Substitutions in a minibinder against F(420)H(2) dehydrogenase subunit C

The target was F(420)H(2) dehydrogenase subunit C from Methanomassiliicoccales.

Target sequence: MKVIIYDKPDRSVEEVAGAIRSKFPNAEIATAPNRMVMKVKREEFLDVCTFMKDEMSFEHNSCVTPVDYMDHFTVVYHISSWANHIWAEVQVDLPRDDPTVDSVTPLWGGANWHEREAFDLMGVVFKGHPDLRRIMLPEEFKFHPLRKDFQVGRRV

Starting binder sequence: NHFYFFLLFTFFEHYVSYSLKTGKELDPEEEIEKFRFVLRNSKEPPSEEEVEFFLEIFRKLKEIFKELKQ

A model of the two together, with the target as the first chain:
């Protein structure tokens, strides 16, 4: 059986990055062969992701990972376009005292589980998630173990 | 259980992202202790043998990352 989209991507990474920059001039984009690394302000994040899915064929989300840098959180999203042969990493900085960002579950249903994990382990709140609650740890657990101010020996 | 593999890769991705962005390394023993804590205190905790299996994988992945980074 032949794959319909064979060795020719529909758009280059440069064409995709250009389209995103044109519509979202504040997005920071670095390109490499078949890859993009982006930094997007949280206020534009869902709009950028919506454009990427609806107009640039980014149909897949494989990762939502929170990182604690002590003075802020960053949420790292991995999304991909098979039609364009592009893997994108999208980073969103959140203030540590208000770690909220719009849910991408309207775009990628698979993000449901990923967002619950990030909420459970780091305490990032995904606005618009249909059922945001702990998935690994018990509901009554009061801590987020990926945070740098969490220490195991202090609360066994 | 495939949730434990996803958990493993979440902790590993956290470690990698922090190291690459800051140039600093997270304390590997502290990260291992946090991973063990989450496994043992999860809603459906794995056996102690499974815990040690996932910890060993995590340690090997961190060693590979350190070698590739340098």
């Amino acid at each position: 059986m032949k794959v319909i989209i064979y060795d020719k991507p529909d758009r280059s990474v440069e064409e995709v990055a250009g389209a995103i920059r044109s519509k979202f001039p504040n997005a920071e984009i670095a390109t490499a062969p078949n890859r993009m690394v982006m930094k997007v302000k949280r206020e534009e994040f869902l709009d950028v992701c919506t454009f990427m899915k609806d107009e640039m064929s980014f149909e897949h989300n494989s990762c939502v990972t929170p990182v604690d840098y002590m003075d802020h959180f960053t949420v790292v999203y991995h999304i991909s376009s098979w039609a364009n042969h592009i893997w994108a990493e999208v980073q969103v900085d959140l203030p540590r005292d208000d770690p909220t960002v719009d849910s991408v579950t309207p775009l990628w249903g698979g993000a449901n589980w990923h967002e619950r994990e990030a909420f459970d382990l780091m305490g990032v709140v995904f606005k618009g998630h249909p059922d945001l609650r702990r998935i690994m740890l018990p509901e009554e657990f009061k801590f987020h173990p990926l945070r740098k101010d969490f220490q195991v020996g202090r609360r066994v | 259980n495939h949730f434990y593999f996803f958990l493993l890769f979440t902790f590993f991705e956290h470690y990698v992202s922090y190291s690459l962005k800051t140039g600093k390394e997270l304390d590997p023993e502290e990260e291992i202790e946090k991973f063990r804590f989450v496994l043992r205190n999860s809603k459906e905790p794995p056996s102690e043998e499974e815990v040690e299996f996932f910890l060993e994988i995590f340690r090997k992945l961190k060693e590979i990352f350190k070698e590739l980074k340098q």

All structures and binding effects described here were predicted by computation rather than measured in a laboratory.

The first variant carried N41H in binder helix 2, where N41 grazed target L137 and P138. It ranked higher than the starting design and became the running best. H41 touched the same residues just as lightly, so the contacts did not explain the gain.

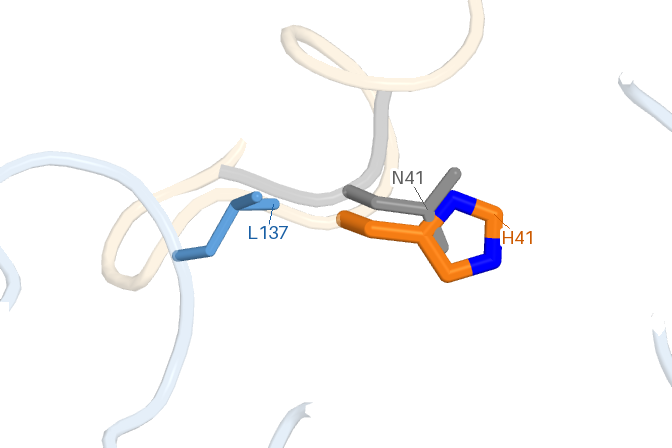
N41H near target L137, with the old side chain gray, the new one orange and target residues blue. In every panel, a dashed line is a polar contact in that particular model; the text counts only contacts that most of the models share.

Y18H replaced a helix 1 tyrosine that rested against target V67 and K148. The variant ranked lower and was dropped. H18 kept only the V67 contact, suggesting that the smaller ring could not span both residues.

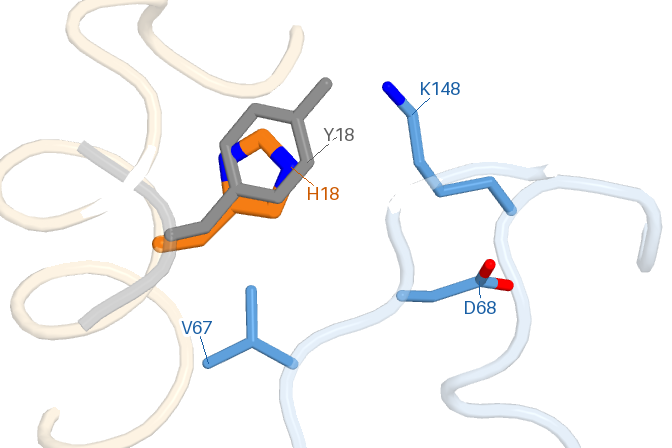
Y18H with target V67, D68 and K148.

S17P and E31D changed two peripheral residues, S17 in helix 1 near target T65 and V67, and E31 in helix 2 near target L146. The pair severely underperformed in silico. P17 met V67, D31 had no lasting contact, and binder F3, T10 and F11 each lost a packing contact. Proline may have distorted the helix, although it was not tested alone.

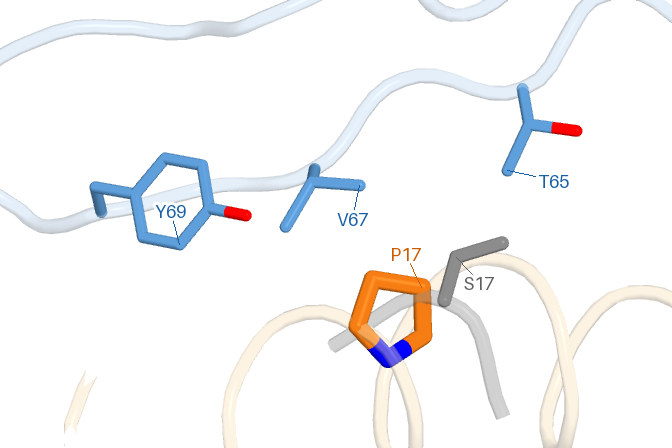
S17P with target T65, V67 and Y69.

Y18S was combined with K43L. Y18 contacted target V67 and K148, while the loop residue K43 lay along target R134 to P138 and formed a salt bridge with E139. This variant ranked lower. S18 hardly reached its neighbors, and L43 kept the backbone pairing with M136 but lost the salt bridge and a hydrogen bond to R134. These losses probably outweighed removing a positive charge near target R116 and R133.

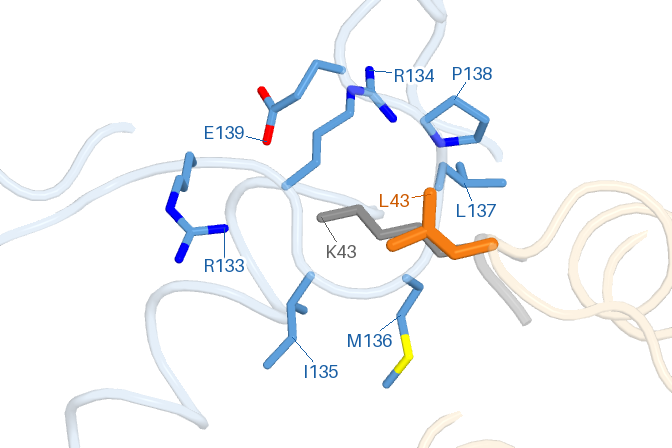
K43L with target residues R133 to E139.

E13Q and L26I altered a helix 1 glutamate that skimmed target C63 and T65 and a loop leucine that skimmed target K148. Together they were predicted to destabilize the complex. Q13 gained packing against C63 and a hydrogen bond to T65, and I26 remained peripheral. However, binder H14 and K34 lost packing with target L146 and F150, respectively, which may have offset those gains.

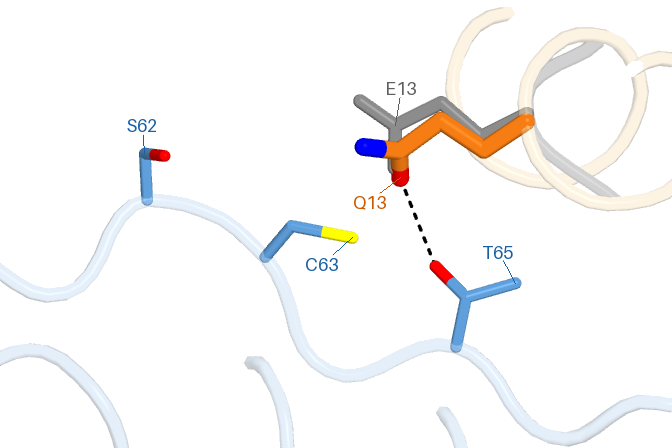
E13Q with target S62, C63 and T65.

H14F replaced a helix 1 histidine that leaned on target L146. The variant ranked far lower and was discarded. Its position on the target could not be modelled reliably, leaving no contacts to interpret.

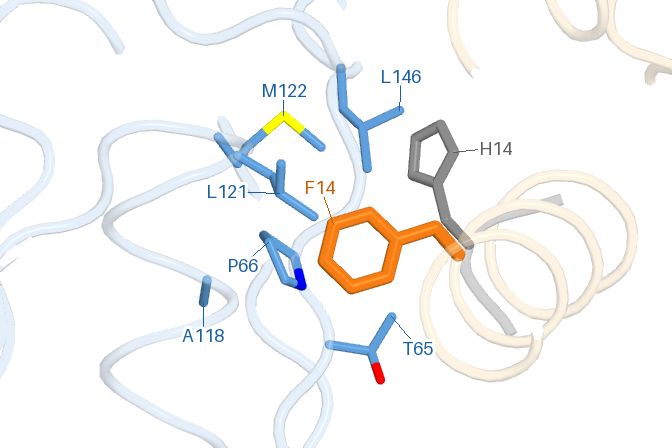
H14F with target T65, P66, L121, M122 and L146.

F6V and F37Y changed two aromatic residues, F6 in helix 1 against target W113, and F37 in helix 2 against target F141, F150 and V152. The result was a large drop in rank. Both new residues kept the same partners, so the cause was unclear. Valine may have covered less of W113, or the tyrosine hydroxyl may have suited its nonpolar surroundings poorly.

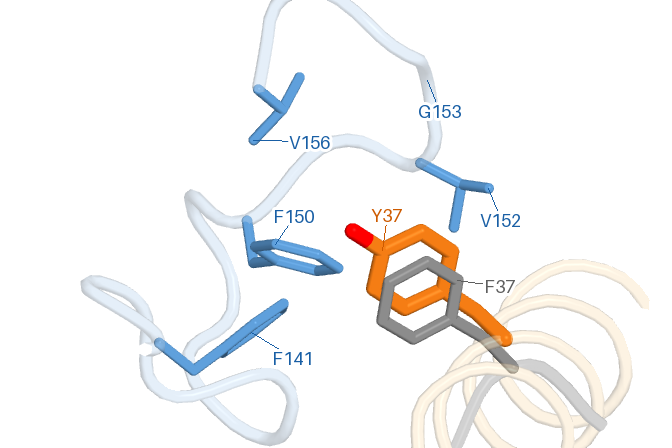
F37Y with target F141, F150 and V152.

L7A shortened a helix 1 side chain that touched target M136. The ranking was essentially unchanged, and L7 was retained. A7 gave up that contact but made a backbone hydrogen bond to target E117, while binder V38 picked up M136. Such rearrangements may have compensated for the lost bulk.

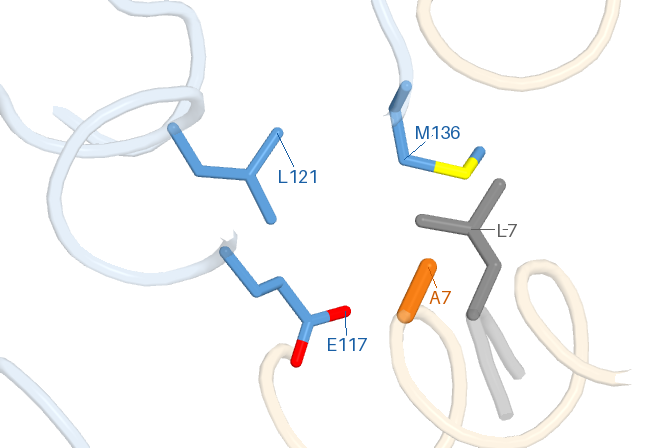
L7A with target E117, L121 and M136.

F6A removed the ring lying against target W113, and E30S changed a helix 2 residue at the fringe of target F150 and Q151. This pair ranked much lower. A6 only brushed W113 and E117, and S30 made no persistent contact. As with F6V, losing the ring was a plausible cause, but neither variant isolated it.

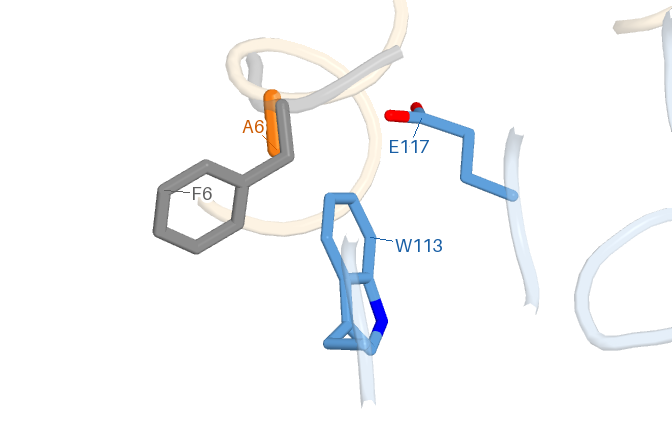
F6A with target W113 and E117.

K21V replaced a helix 1 lysine that touched target V76, formed a salt bridge with E89 and hydrogen-bonded through its backbone to Y69. The variant outperformed the running best in silico and took its place. V21 sat against Y69, and binder H14 gained contact with target T65. A compact nonpolar side chain apparently suited this patch well enough to offset the lost salt bridge.

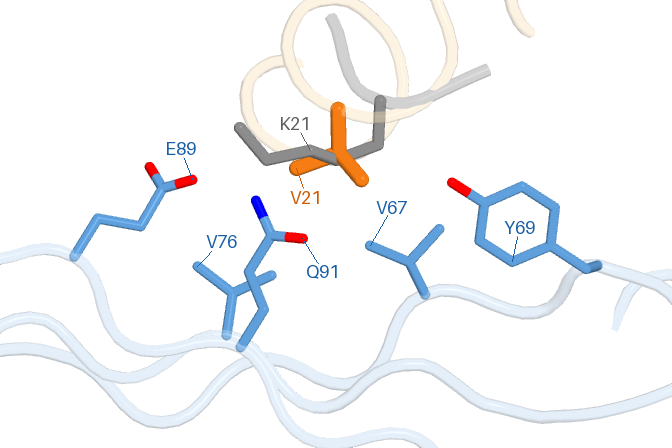
K21V with target V67, Y69, V76, E89 and Q91.

H14F was then tested on the design carrying V21, in which H14 contacted target T65 and L146. It ranked about the same and was not adopted. F14 additionally reached target P66 and M122, without a net benefit. The contrast with the earlier H14F variant suggested that tolerance of this ring depended on position 21.

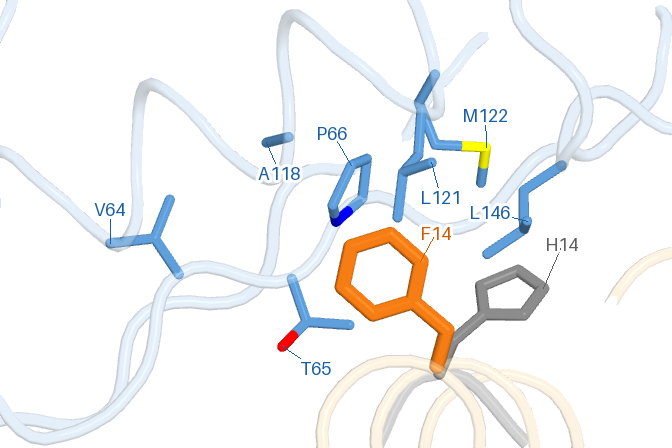
H14F with target T65, P66, M122 and L146.

T22I and L26D changed a helix 1 threonine adjoining target Y69 and the loop leucine near target K148. The combination underperformed in silico. I22 kept the Y69 contact and D26 formed a salt bridge with K148, but binder V38 lost contact with target L137. An exposed salt bridge may have been worth too little to compensate.

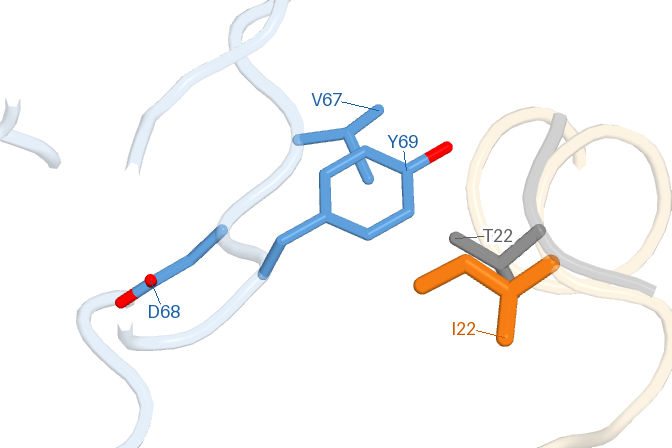
T22I with target V67, D68 and Y69.

E13R was paired with H14F, where E13 lightly touched target S62, C63 and T65, and H14 met target T65 and L146. The pair was predicted to stabilize the complex and was carried forward. R13 lay against C63, hydrogen-bonded to T65 and the V64 backbone, and formed a salt bridge with target E117. F14 nestled among target T65, P66, L121, M122 and L146. Because H14F alone had been neutral, the gain probably came from arginine's reach and charge, perhaps in cooperation with F14.

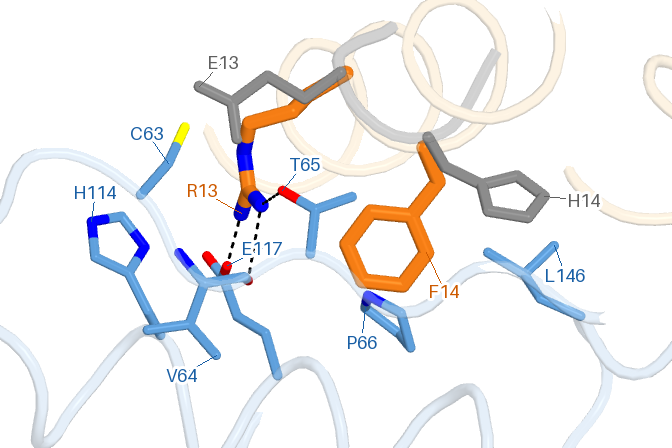
E13R and H14F with target C63 to P66, E117 and L146.

Y18M and V21L replaced a tyrosine that now both touched and hydrogen-bonded to target K148, and a valine seated on target V67. The variant ranked far lower. M18 contacted V67 and K148 without the hydrogen bond, while L21 left V67 and made a backbone hydrogen bond to target Y69. Either the missing hydroxyl or a poor fit of the longer leucine could have been responsible.

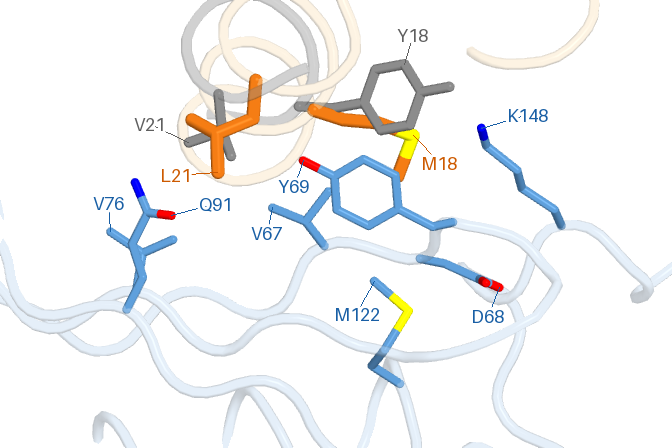
Y18M and V21L with target V67, Y69, V76 and K148.

Y18R changed the same partner of target K148, and E31V altered the glutamate bordering target L146. These substitutions were predicted to destabilize the complex. R18 placed a positive charge beside K148, V31 had no stable contact, and binder F14 and V21 lost contact with target M122 and V67, respectively. Charge repulsion may have added to the cost of losing tyrosine, which every lower-ranking variant at position 18 shared.

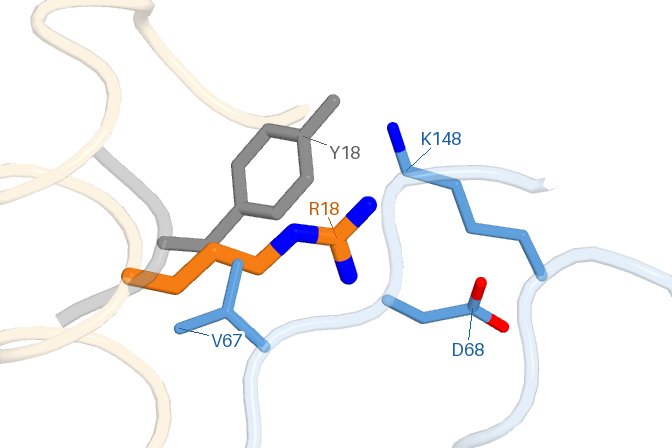
Y18R with target V67, D68 and K148.

F6Y and L7I modified neighbors that contacted target W113 and M136, respectively. This variant ranked higher and became the running best. Y6 kept W113, extended to target E117, I135 and M136, and hydrogen-bonded to E117, while binder T10 lost its own bond to that glutamate. I7 still touched M136. The contacts pointed to tyrosine as the likelier contributor, though the substitutions were not separated.

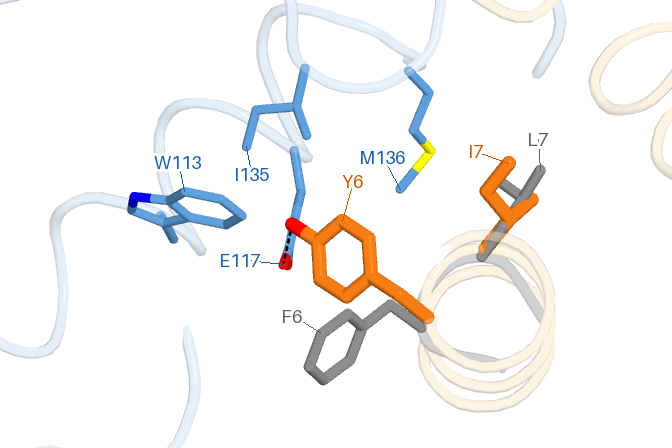
F6Y and L7I with target W113, E117, I135 and M136.

T22L and E30M replaced the threonine against target Y69 and a glutamate loosely adjoining target K148 and F150. The variant fell far below the running best and was rejected. No dependable binding arrangement emerged, so the loss could not be traced to contacts.

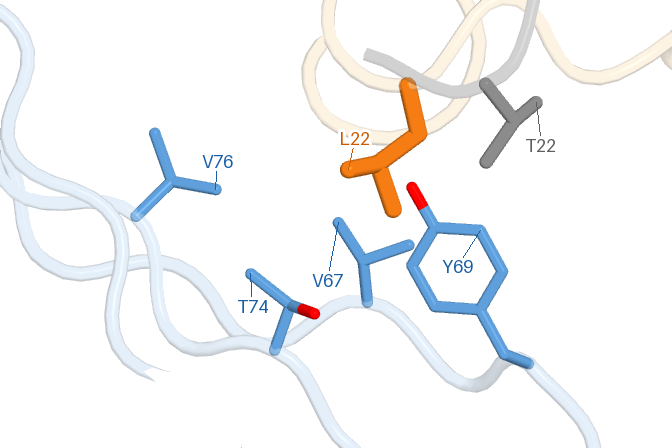
T22L superimposed on the earlier design's pose, with target V67, Y69, T74 and V76.

The best design overall carried F6Y, L7I, E13R, H14F, K21V and N41H. It ranked far higher than the starting design, and its interface was predicted with confidence.

Final binder sequence: NHFYFYILFTFFRFYVSYSLVTGKELDPEEEIEKFRFVLRHSKEPPSEEEVEFFLEIFRKLKEIFKELKQ

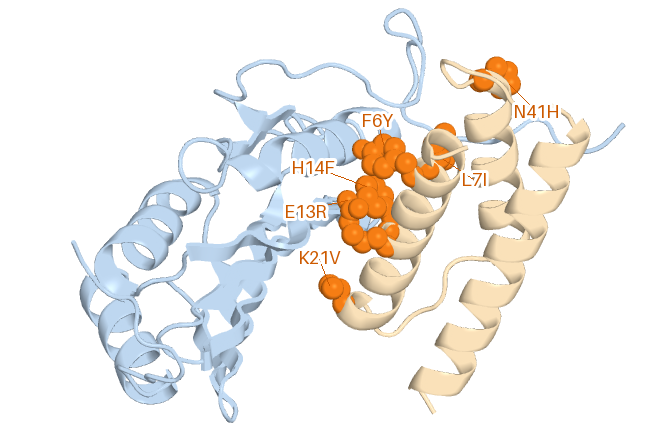
The final complex, with the target pale blue, the binder pale orange and the substituted side chains as orange spheres.

The predictions favored a binder whose helix 1 engaged target E117 from two positions, with tyrosine at 6, also covering target W113, and arginine at 13. Along the same helix they favored a compact valine at 21 against target V67 and V76, and tyrosine at 18 beside target K148. Phenylalanine at 14 fitted the nonpolar patch around target M122 and L146, but was tolerated only once V21 was present. Elsewhere, the best design retained F37 against target F141 and F150 and K43 along the target loop ending at E139, while histidine was preferred to asparagine at 41 for no evident reason. The predictions disfavored replacing Y18 and, on the weaker evidence of paired substitutions, small residues at 6, proline at 17, leucine at 21 or 43, larger nonpolar residues at 22 and tyrosine at 37.